The target was a polyketide cyclase from Actinomycetota.

Target sequence: MARYATTVRSERPAPVAFAFVADLSNLPQWDPGVQKVSQIRGDGPGAEAAYEVVLSSAGNTRLVYEMTEFDHEALTATLVATHSWFRSIDTISATGDDDGSDLTYDATLELRGPLALLDPLLGLVFNRIGDKAAAGLIRVLDGAAVA

Starting minibinder sequence: MSPDEREARRDYEEGRRAWRKFTPEERAEVLRRIAREARAYNGDASFGMFMVSLAIKLSPLFKRLIKRHQ

In silico complex, binder last:
């Protein structure tokens, strides 16, 4: 099971940073790997919200991410995407202080079926590359896309 | 051992048995694909989306090779 967790600093208040990231409709603004997102269940983020995510690669494959936990007071959310050969579990949380907020992104990819043999290798890849993704999120949170 | 850990062990052993049937060239094809995708990753993209994309790209290759040896 490959796991990546990082905490990024934002100048925005924690509820603002959290609301932006937890709403997957905003994902294409900060993740070049995502071409388009449509919400297919619910209205905004919330427990049982569901989003159809279109990837920019892999033949523009579509995946459904379901929000299995959402706590607007604790500023935590969990999203799960399930596929026949993998499961992706992402947990988002935010905490605030006098100067802004810390946003934590905890991503886990479980390979299933015969691909599970490759889990140790992908864990190494996860740890090596994950820190690059944080920079894009910081730019968007501090830019014009976050109100 | 939890039920999830038992399932993961069974999945891993299934993959290992399949891998052992692959030719050296087939194994190299899988490893080259992983290396190529990892080398190409250079952006601020969500790492989760990159890894999901990699798993999607690997699955049809693995499926084809497994079927070839059934």
């Amino acid at each position: 099971m490959a796991r990546y967790a990082t905490t990024v600093r934002s100048e925005r208040p924690a509820p603002v940073a959290f609301a932006f990231v937890a709403d997957l409709s905003n994902l294409p603004q900060w993740d070049p790997g995502v071409q388009k997102v449509s919400q297919i269940r619910g209205d905004g983020p919330g427990a049982e919200a569901a989003y159809e995510v279109v990837l920019s690669s892999a033949g523009n494959t579509r995946l459904v991410y379901e929000m299995t936990e959402f706590d607007h007071e604790a500023l935590t959310a969990t999203l799960v995407a399930t596929h026949s050969w993998f499961r992706s579990i992402d947990t988002i949380s935010a905490t605030g202080d006098d100067d802004g907020s810390d946003l934590t992104y905890d991503a886990t990819l479980e390979l299933r079926g015969p691909l599970a043999l490759l889990d140790p290798l992908l864990g190494l890849v996860f740890n090596r590359i994950g820190d690059k993704a944080a920079a894009g999120l910081i730019r968007v949170l501090d830019g014009a896309a976050v109100a | 051992m939890s039920p999830d850990e038992r399932e993961a062990r069974r999945d891993y052993e299934e993959g290992r048995r399949a891998w052992r049937k692959f030719t050296p060239e087939e194994r190299a094809e899988v490893l080259r694909r992983i290396a190529r995708e990892a080398r190409a990753y250079n952006g601020d993209a969500s790492f989760g989306m990159f890894m999901v994309s990699l798993a999607i790209k690997l699955s049809p290759l693995f499926k084809r090779l497994i079927k070839r040896h059934q």

All structures and outcomes here were predicted by computation, and none was measured.

## Round 1: K57→W and K63→V

For K57→W with K63→V, the prediction was worse binding than the parent, which at this stage was the starting design. Both lysines lay on the binder's third helix, K57 against target A58 and K63 against target W85. The variant could not be placed reliably on the target, so its contacts offered no explanation, and neither substitution could be blamed alone. Both were discarded.

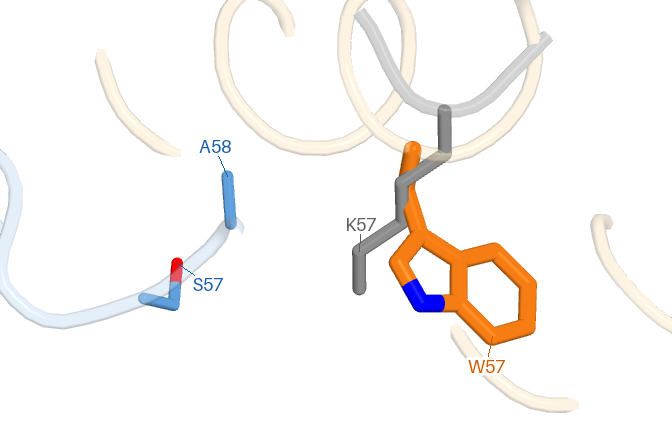
K57→W beside target S57 and A58, with the old side chain in gray, the new one in orange and target residues in blue. Each close-up shows one of several predicted models, with close polar atoms joined by dashes; the description keeps to bonds found in a majority of the models.

## Round 2: A45→S

A45→S left predicted affinity essentially flat. In the loop before the binder's third helix, alanine and serine alike only grazed target D31, P32, G33 and A133, suggesting that the added hydroxyl had little to do. Some contacts disappeared elsewhere, including the salt bridge from binder D11 to target R112, without evident cost. The parent was kept.

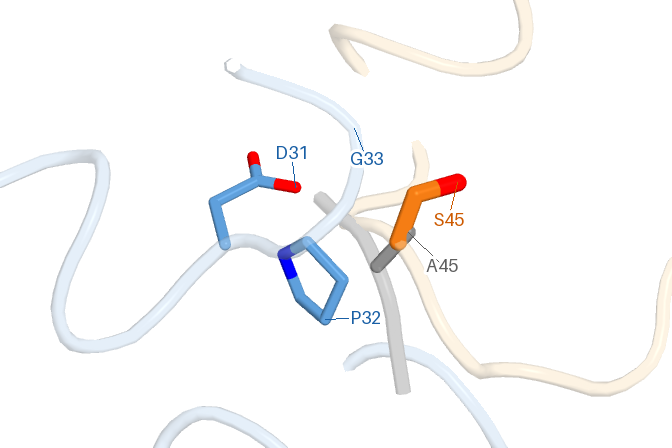
A45→S near target D31, P32 and G33.

## Round 3: S53→T and F62→L

With S53→T and F62→L in place, the binder was predicted to engage the target less well than the parent did. On the parent's third helix, S53 hydrogen-bonded to target S57, while F62 rested among target W85, P114, L115 and L117. Leucine may have covered that nonpolar patch less fully than a ring, but the variant gave no dependable complex and the substitutions were not separated. Neither was retained.

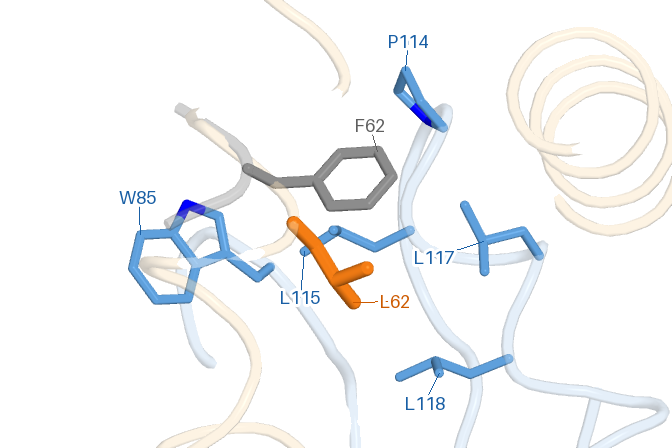
F62→L among target W85, P114, L115, L117 and L118.

## Round 4: R16→L and F62→Q

After R16→L and F62→Q, affinity was expected to decrease. R16, on the binder's first helix, had only brushed target L117, whereas F62 covered the patch around target W85 and P114. A polar amide would plausibly suit that surface poorly, although the variant's placement was uncertain and R16→L may have contributed. The parent stood.

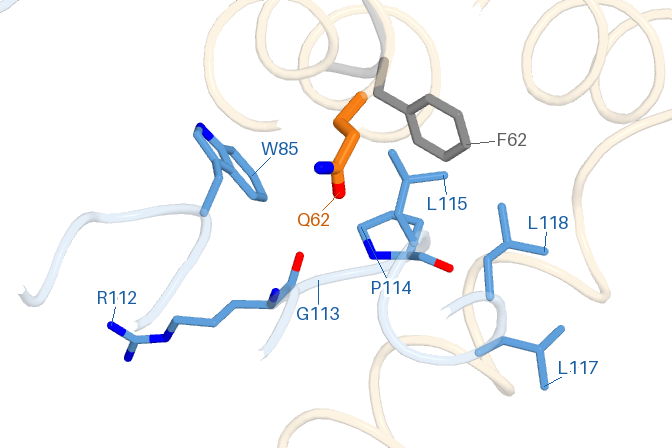
F62→Q with target residues including W85, P114, L115 and L117.

## Round 5: S59→A

With the parent as the baseline, S59→A greatly raised predicted affinity. This third-helix residue lay against target W85 before and after. Alanine favors helices and has no hydroxyl needing a partner, so it probably suited the tryptophan ring better. Elsewhere, binder Y12, V30 and Y41 gained contacts with target P120, L118 and A133, respectively. The improvement came despite the loss of the salt bridges from binder E7 and D11 to target R112. This variant became the parent.

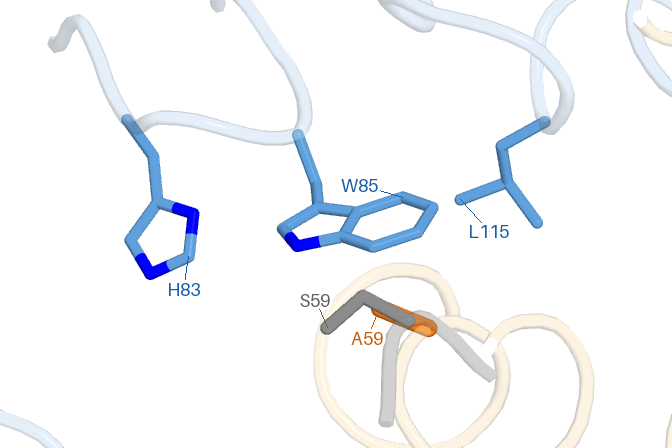
S59→A beside target H83, W85 and L115.

## Round 6: R16→L and A45→I

Together, R16→L and A45→I disfavored binding in the prediction. Binder position 16 touched target L117 with either side chain. In the loop, the larger I45 reached target P32 and G33, but neighboring binder residues lost their hold: Y41 on target A133, D44 on target P32 and S46 on target W30. A branched side chain may have displaced the loop, though its effect was not isolated. Both substitutions were dropped.

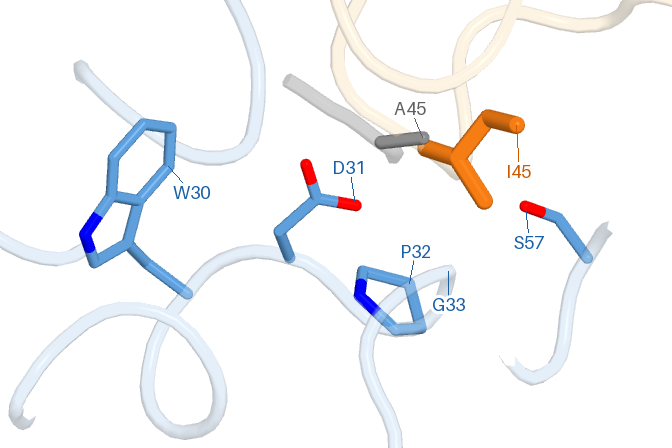
A45→I near target W30, D31, P32, G33 and S57.

## Round 7: R16→K

For R16→K, the computed verdict was no real difference. Lysine lay against target L117 as arginine had. Both carry a positive charge at the end of an aliphatic stem, which probably made them interchangeable beside a leucine. The parent kept R16.

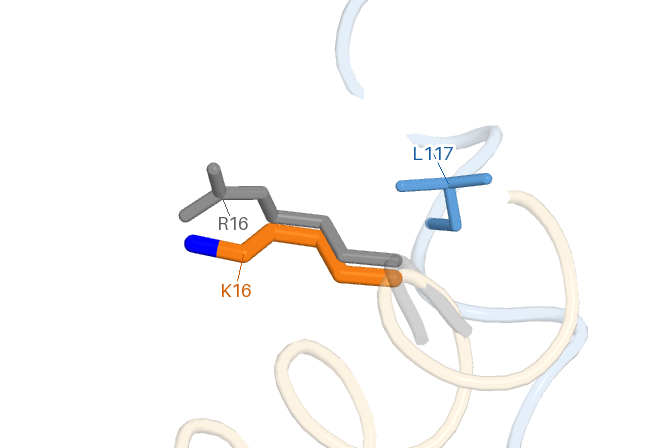
R16→K beside target L117.

## Round 8: F47→Q

F47→Q sent predicted affinity down. At the start of the binder's third helix, F47 had nestled among target Y4, F126, I129 and A133. Glutamine hydrogen-bonded to the backbone of target F126 and G130 but no longer reached Y4 or A133, and binder Y41 lost its grip on target K132. The new hydrogen bonds apparently did not repay the removal of a ring from a largely nonpolar site. F47 stayed.

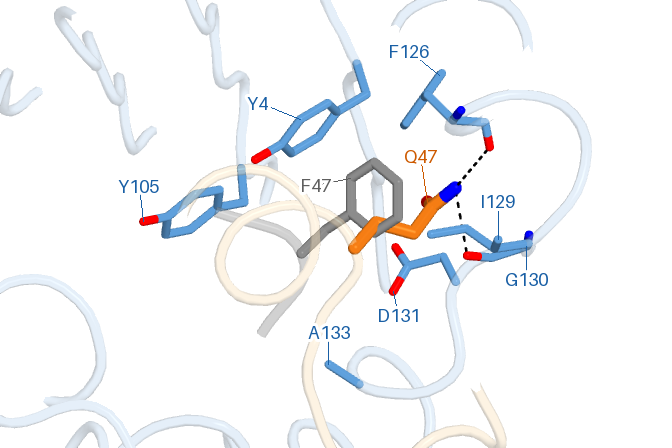
F47→Q among target residues including Y4, F126, I129, G130 and A133.

## Round 9: F47→D and S53→T

With F47→D and S53→T in place, modelled engagement of the target was far worse than the parent's. Binder T53 preserved the hydrogen bond to target S57. Binder D47, however, touched only target I129 and G130, giving up Y4, F126 and A133. Burying a carboxylate is costly, and round 8 had shown this position's sensitivity, so D47 was the likelier cause, though T53 was never tested alone. The parent was unchanged.

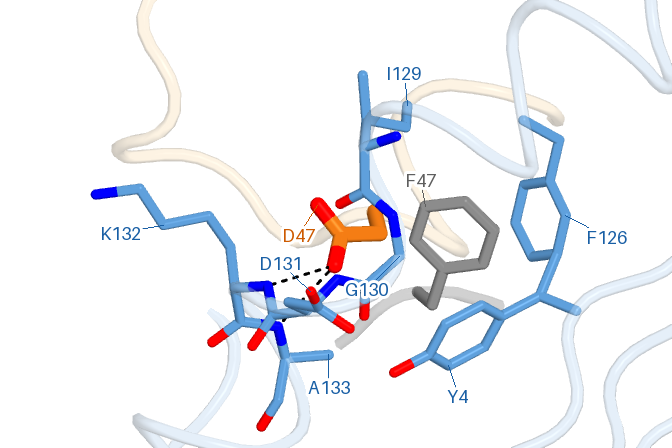
F47→D among target residues including Y4, F126, I129 and G130.

## Round 10: R16→Y and L54→M

Following R16→Y and L54→M, affinity was expected to increase. Binder Y16 remained against target L117, perhaps offering it a broader nonpolar face. On the third helix, L54 had touched target L122 and F126; M54 touched only L122, which binder L58 now also reached. Flexible methionine may have let that surface settle differently, but the gain could not be assigned to either substitution. Both were carried forward.

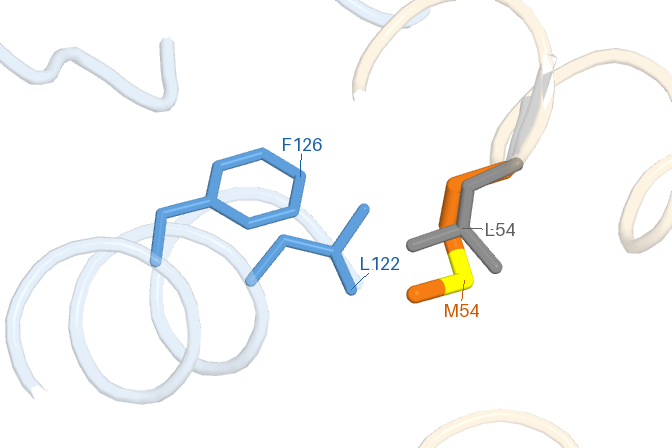
L54→M beside target L122 and F126.

## Round 11: I34→L and F50→V

Relative to the parent, I34→L with F50→V sharply lowered predicted affinity. On the binder's second helix, residue 34 kept target V125 but exchanged L122 for L121. On the third, V50 still met target F126 and I129, though with a much smaller side chain. Binder V30 and A38 lost their contacts with target L118 and I129, respectively. Looser hydrophobic packing was a plausible explanation, with each substitution's share unknown. Neither was kept.

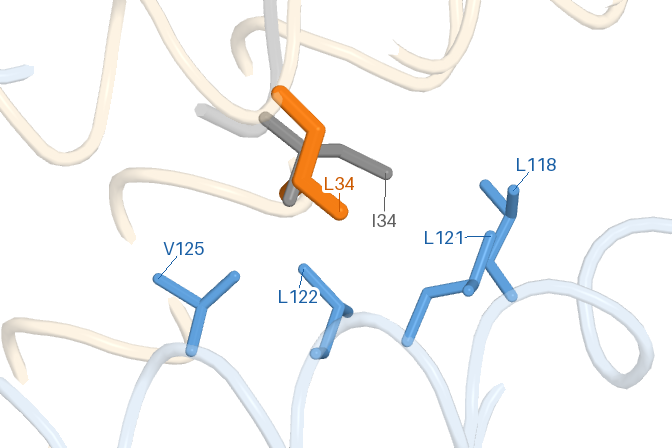
I34→L among target L118, L121, L122 and V125.

## Round 12: Y12→E and A45→I

The pair Y12→E and A45→I strongly disfavored modelled binding. Y12, on the binder's first helix, had covered target L117 and P120, whereas glutamate touched only target A116. Binder I45 again reached target P32 and G33 while binder D44 lost P32, as in round 6. A charge beside a nonpolar patch and crowding in the loop could both have contributed. The pair was rejected.

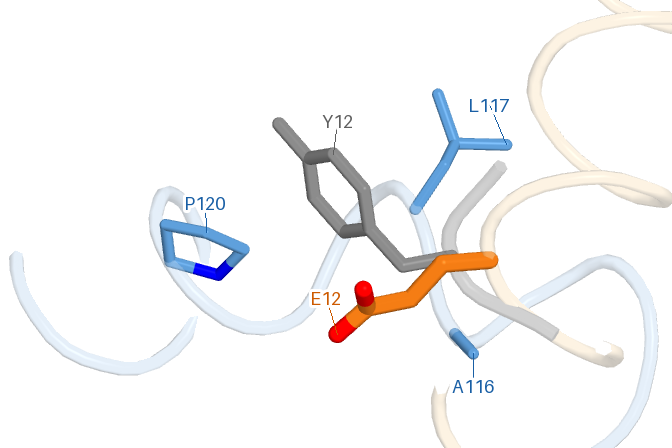
Y12→E near target A116, L117 and P120.

## Round 13: Y16→L and D44→G

For Y16→L with D44→G, the prediction was weaker binding. Binder L16 maintained the contact with target L117. In the binder's loop, D44 had leaned on target P32 and formed a salt bridge with target R139; glycine merely skimmed target W30, P32 and A133. Losing the charge pair and loosening the loop offered a reasonable explanation, although L16 could not be excluded. The parent was retained.

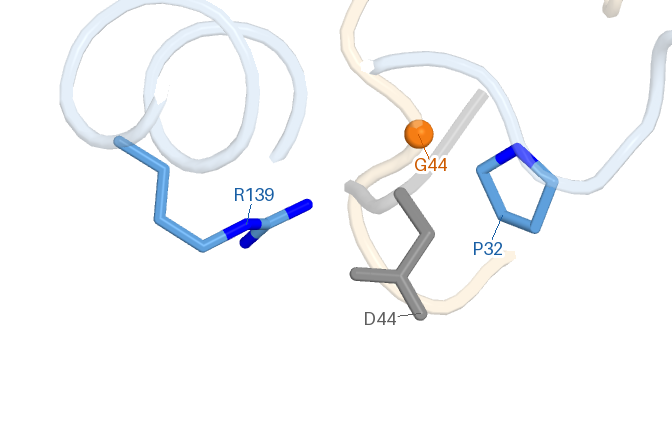
D44→G beside target P32 and R139.

## Round 14: A38→Y

A38→Y drove predicted affinity steeply down. The small alanine on the binder's second helix had fitted against target I129. Tyrosine also reached target V125 and R128, but the backbone hydrogen bond between binder Y41 and target K132 disappeared, as did the salt bridge between binder D44 and target R139. The ring probably acted as a wedge, touching more of the target while unseating the nearby loop. A38 stayed.

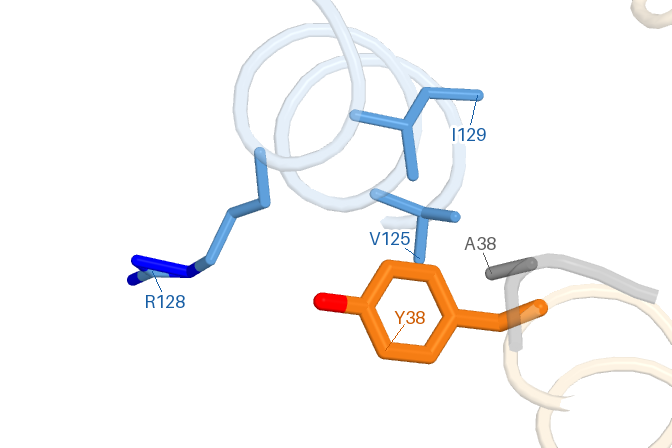
A38→Y beside target V125, R128 and I129.

## Round 15: Y12→F and W19→Y

With Y12→F and W19→Y in place, the binder was predicted to engage the target far less well than the parent did. On the first helix, F12 still touched target L117 and P120, and Y19 still touched target L117. One substitution removed a hydroxyl and the other shrank an aromatic side chain, but the contacts did not explain so large a loss. Both were discarded.

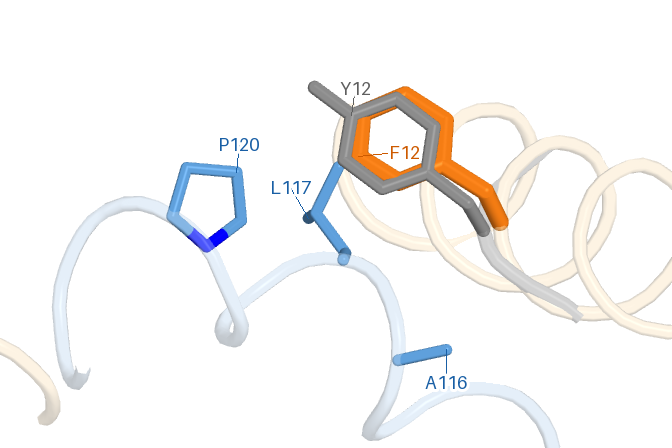
Y12→F near target A116, L117 and P120.

## Round 16: G43→D

After G43→D, affinity was expected to decrease greatly. This glycine in the binder's loop had lain just within reach of target K132, A133, G136 and R139, while aspartate found no consistent partner. Binder V30 and A38 lost contacts, and binder Y41 lost its backbone hydrogen bond to target K132. Glycine permits close approaches and backbone angles that other residues resist, and the loop may have depended on that. G43 was kept.

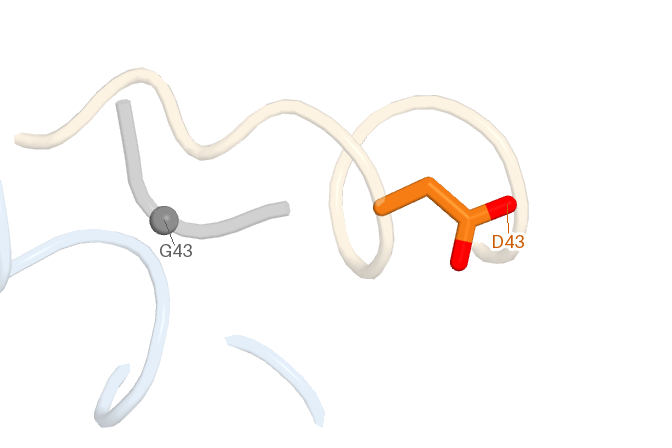
G43→D, with the old binder laid onto the new pose and no target residue near enough to be drawn.

## Round 17: S46→N and P60→R

Against the parent as baseline, S46→N with P60→R raised predicted affinity. In the binder's loop, N46 preserved serine's contact with target W30 and backbone hydrogen bond to target D31, while also reaching target L27 and hydrogen-bonding to target Y105. On the third helix, P60 had scarcely met target W85, whereas R60 hydrogen-bonded to target T61 and the backbone of target A58. Removing proline may also have steadied the helix. Either substitution could have supplied the gain, and both entered the parent.

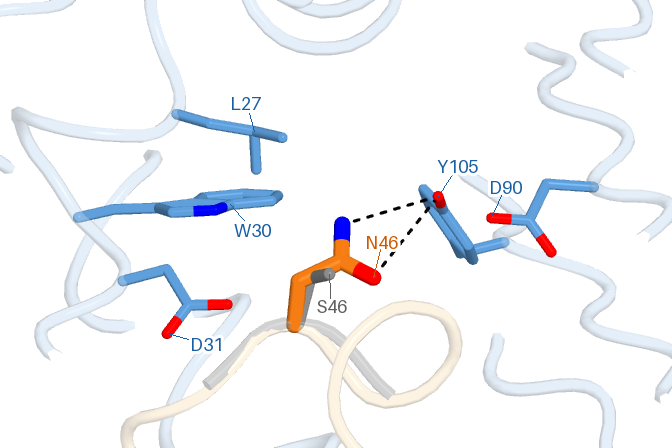
S46→N among target L27, W30, D31, D90 and Y105.

## Round 18: Y41→V

Within the binder's loop, Y41→V was predicted to disfavor binding. Tyrosine had stretched across target I129, K132 and A133 and made a backbone hydrogen bond to K132. Valine retained I129 and A133 but lost K132, and binder N46 slipped away from target L27 and W30. The shorter side chain seemed less able to anchor the loop. Y41 was retained.

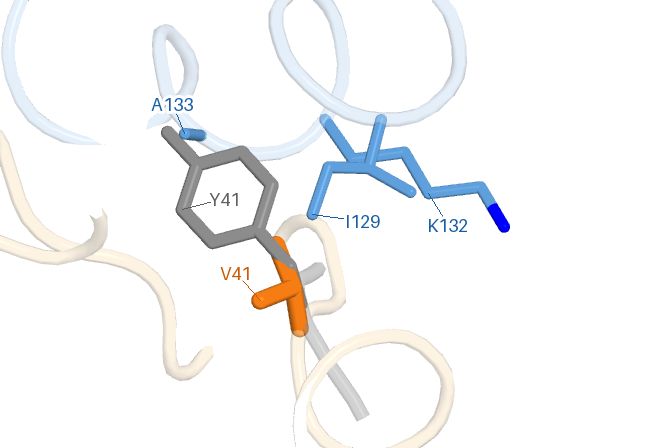
Y41→V beside target I129, K132 and A133.

## The resulting design and its lessons

The best design came from round 17 and carried R16→Y, S46→N, L54→M, S59→A and P60→R. Its interface was modelled with confidence, and it was predicted to bind far better than the starting design.

Final sequence: MSPDEREARRDYEEGYRAWRKFTPEERAEVLRRIAREARAYNGDANFGMFMVSMAIKLARLFKRLIKRHQ

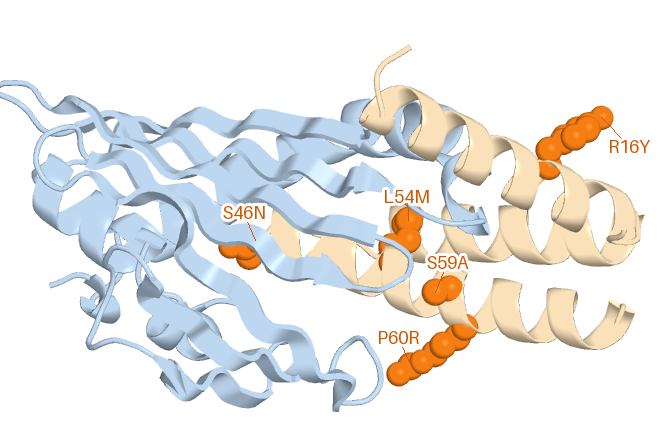
The whole final complex, with the target in pale blue, the binder in pale orange and side chains that differ from the start as orange spheres.

The predictions favored a largely hydrophobic face on the binder's third helix. F47 and F50 met target F126 and I129, M54 and L58 met target L122, and A59 and F62 met target W85. Single substitutions supported phenylalanine over glutamine at 47 and alanine over serine at 59. Evidence for the aromatic binder residues Y12, Y16 and W19 around target L117 came from paired substitutions and was less certain, as was that for the hydrogen-bonding N46 and R60.

Around the binder's loop, the predictions favored a small residue at 38, tyrosine at 41, glycine at 43 and, more tentatively, aspartate at 44 facing target R139. They disfavored polar or charged replacements for F47, bulk at 38 and aspartate at 43, as well as pairs that put isoleucine at 45 or removed the ring at 12, 50 or 62. Overall, they favored keeping the nonpolar surfaces covered and the loop seated, with polar contacts added only where they disturbed neither.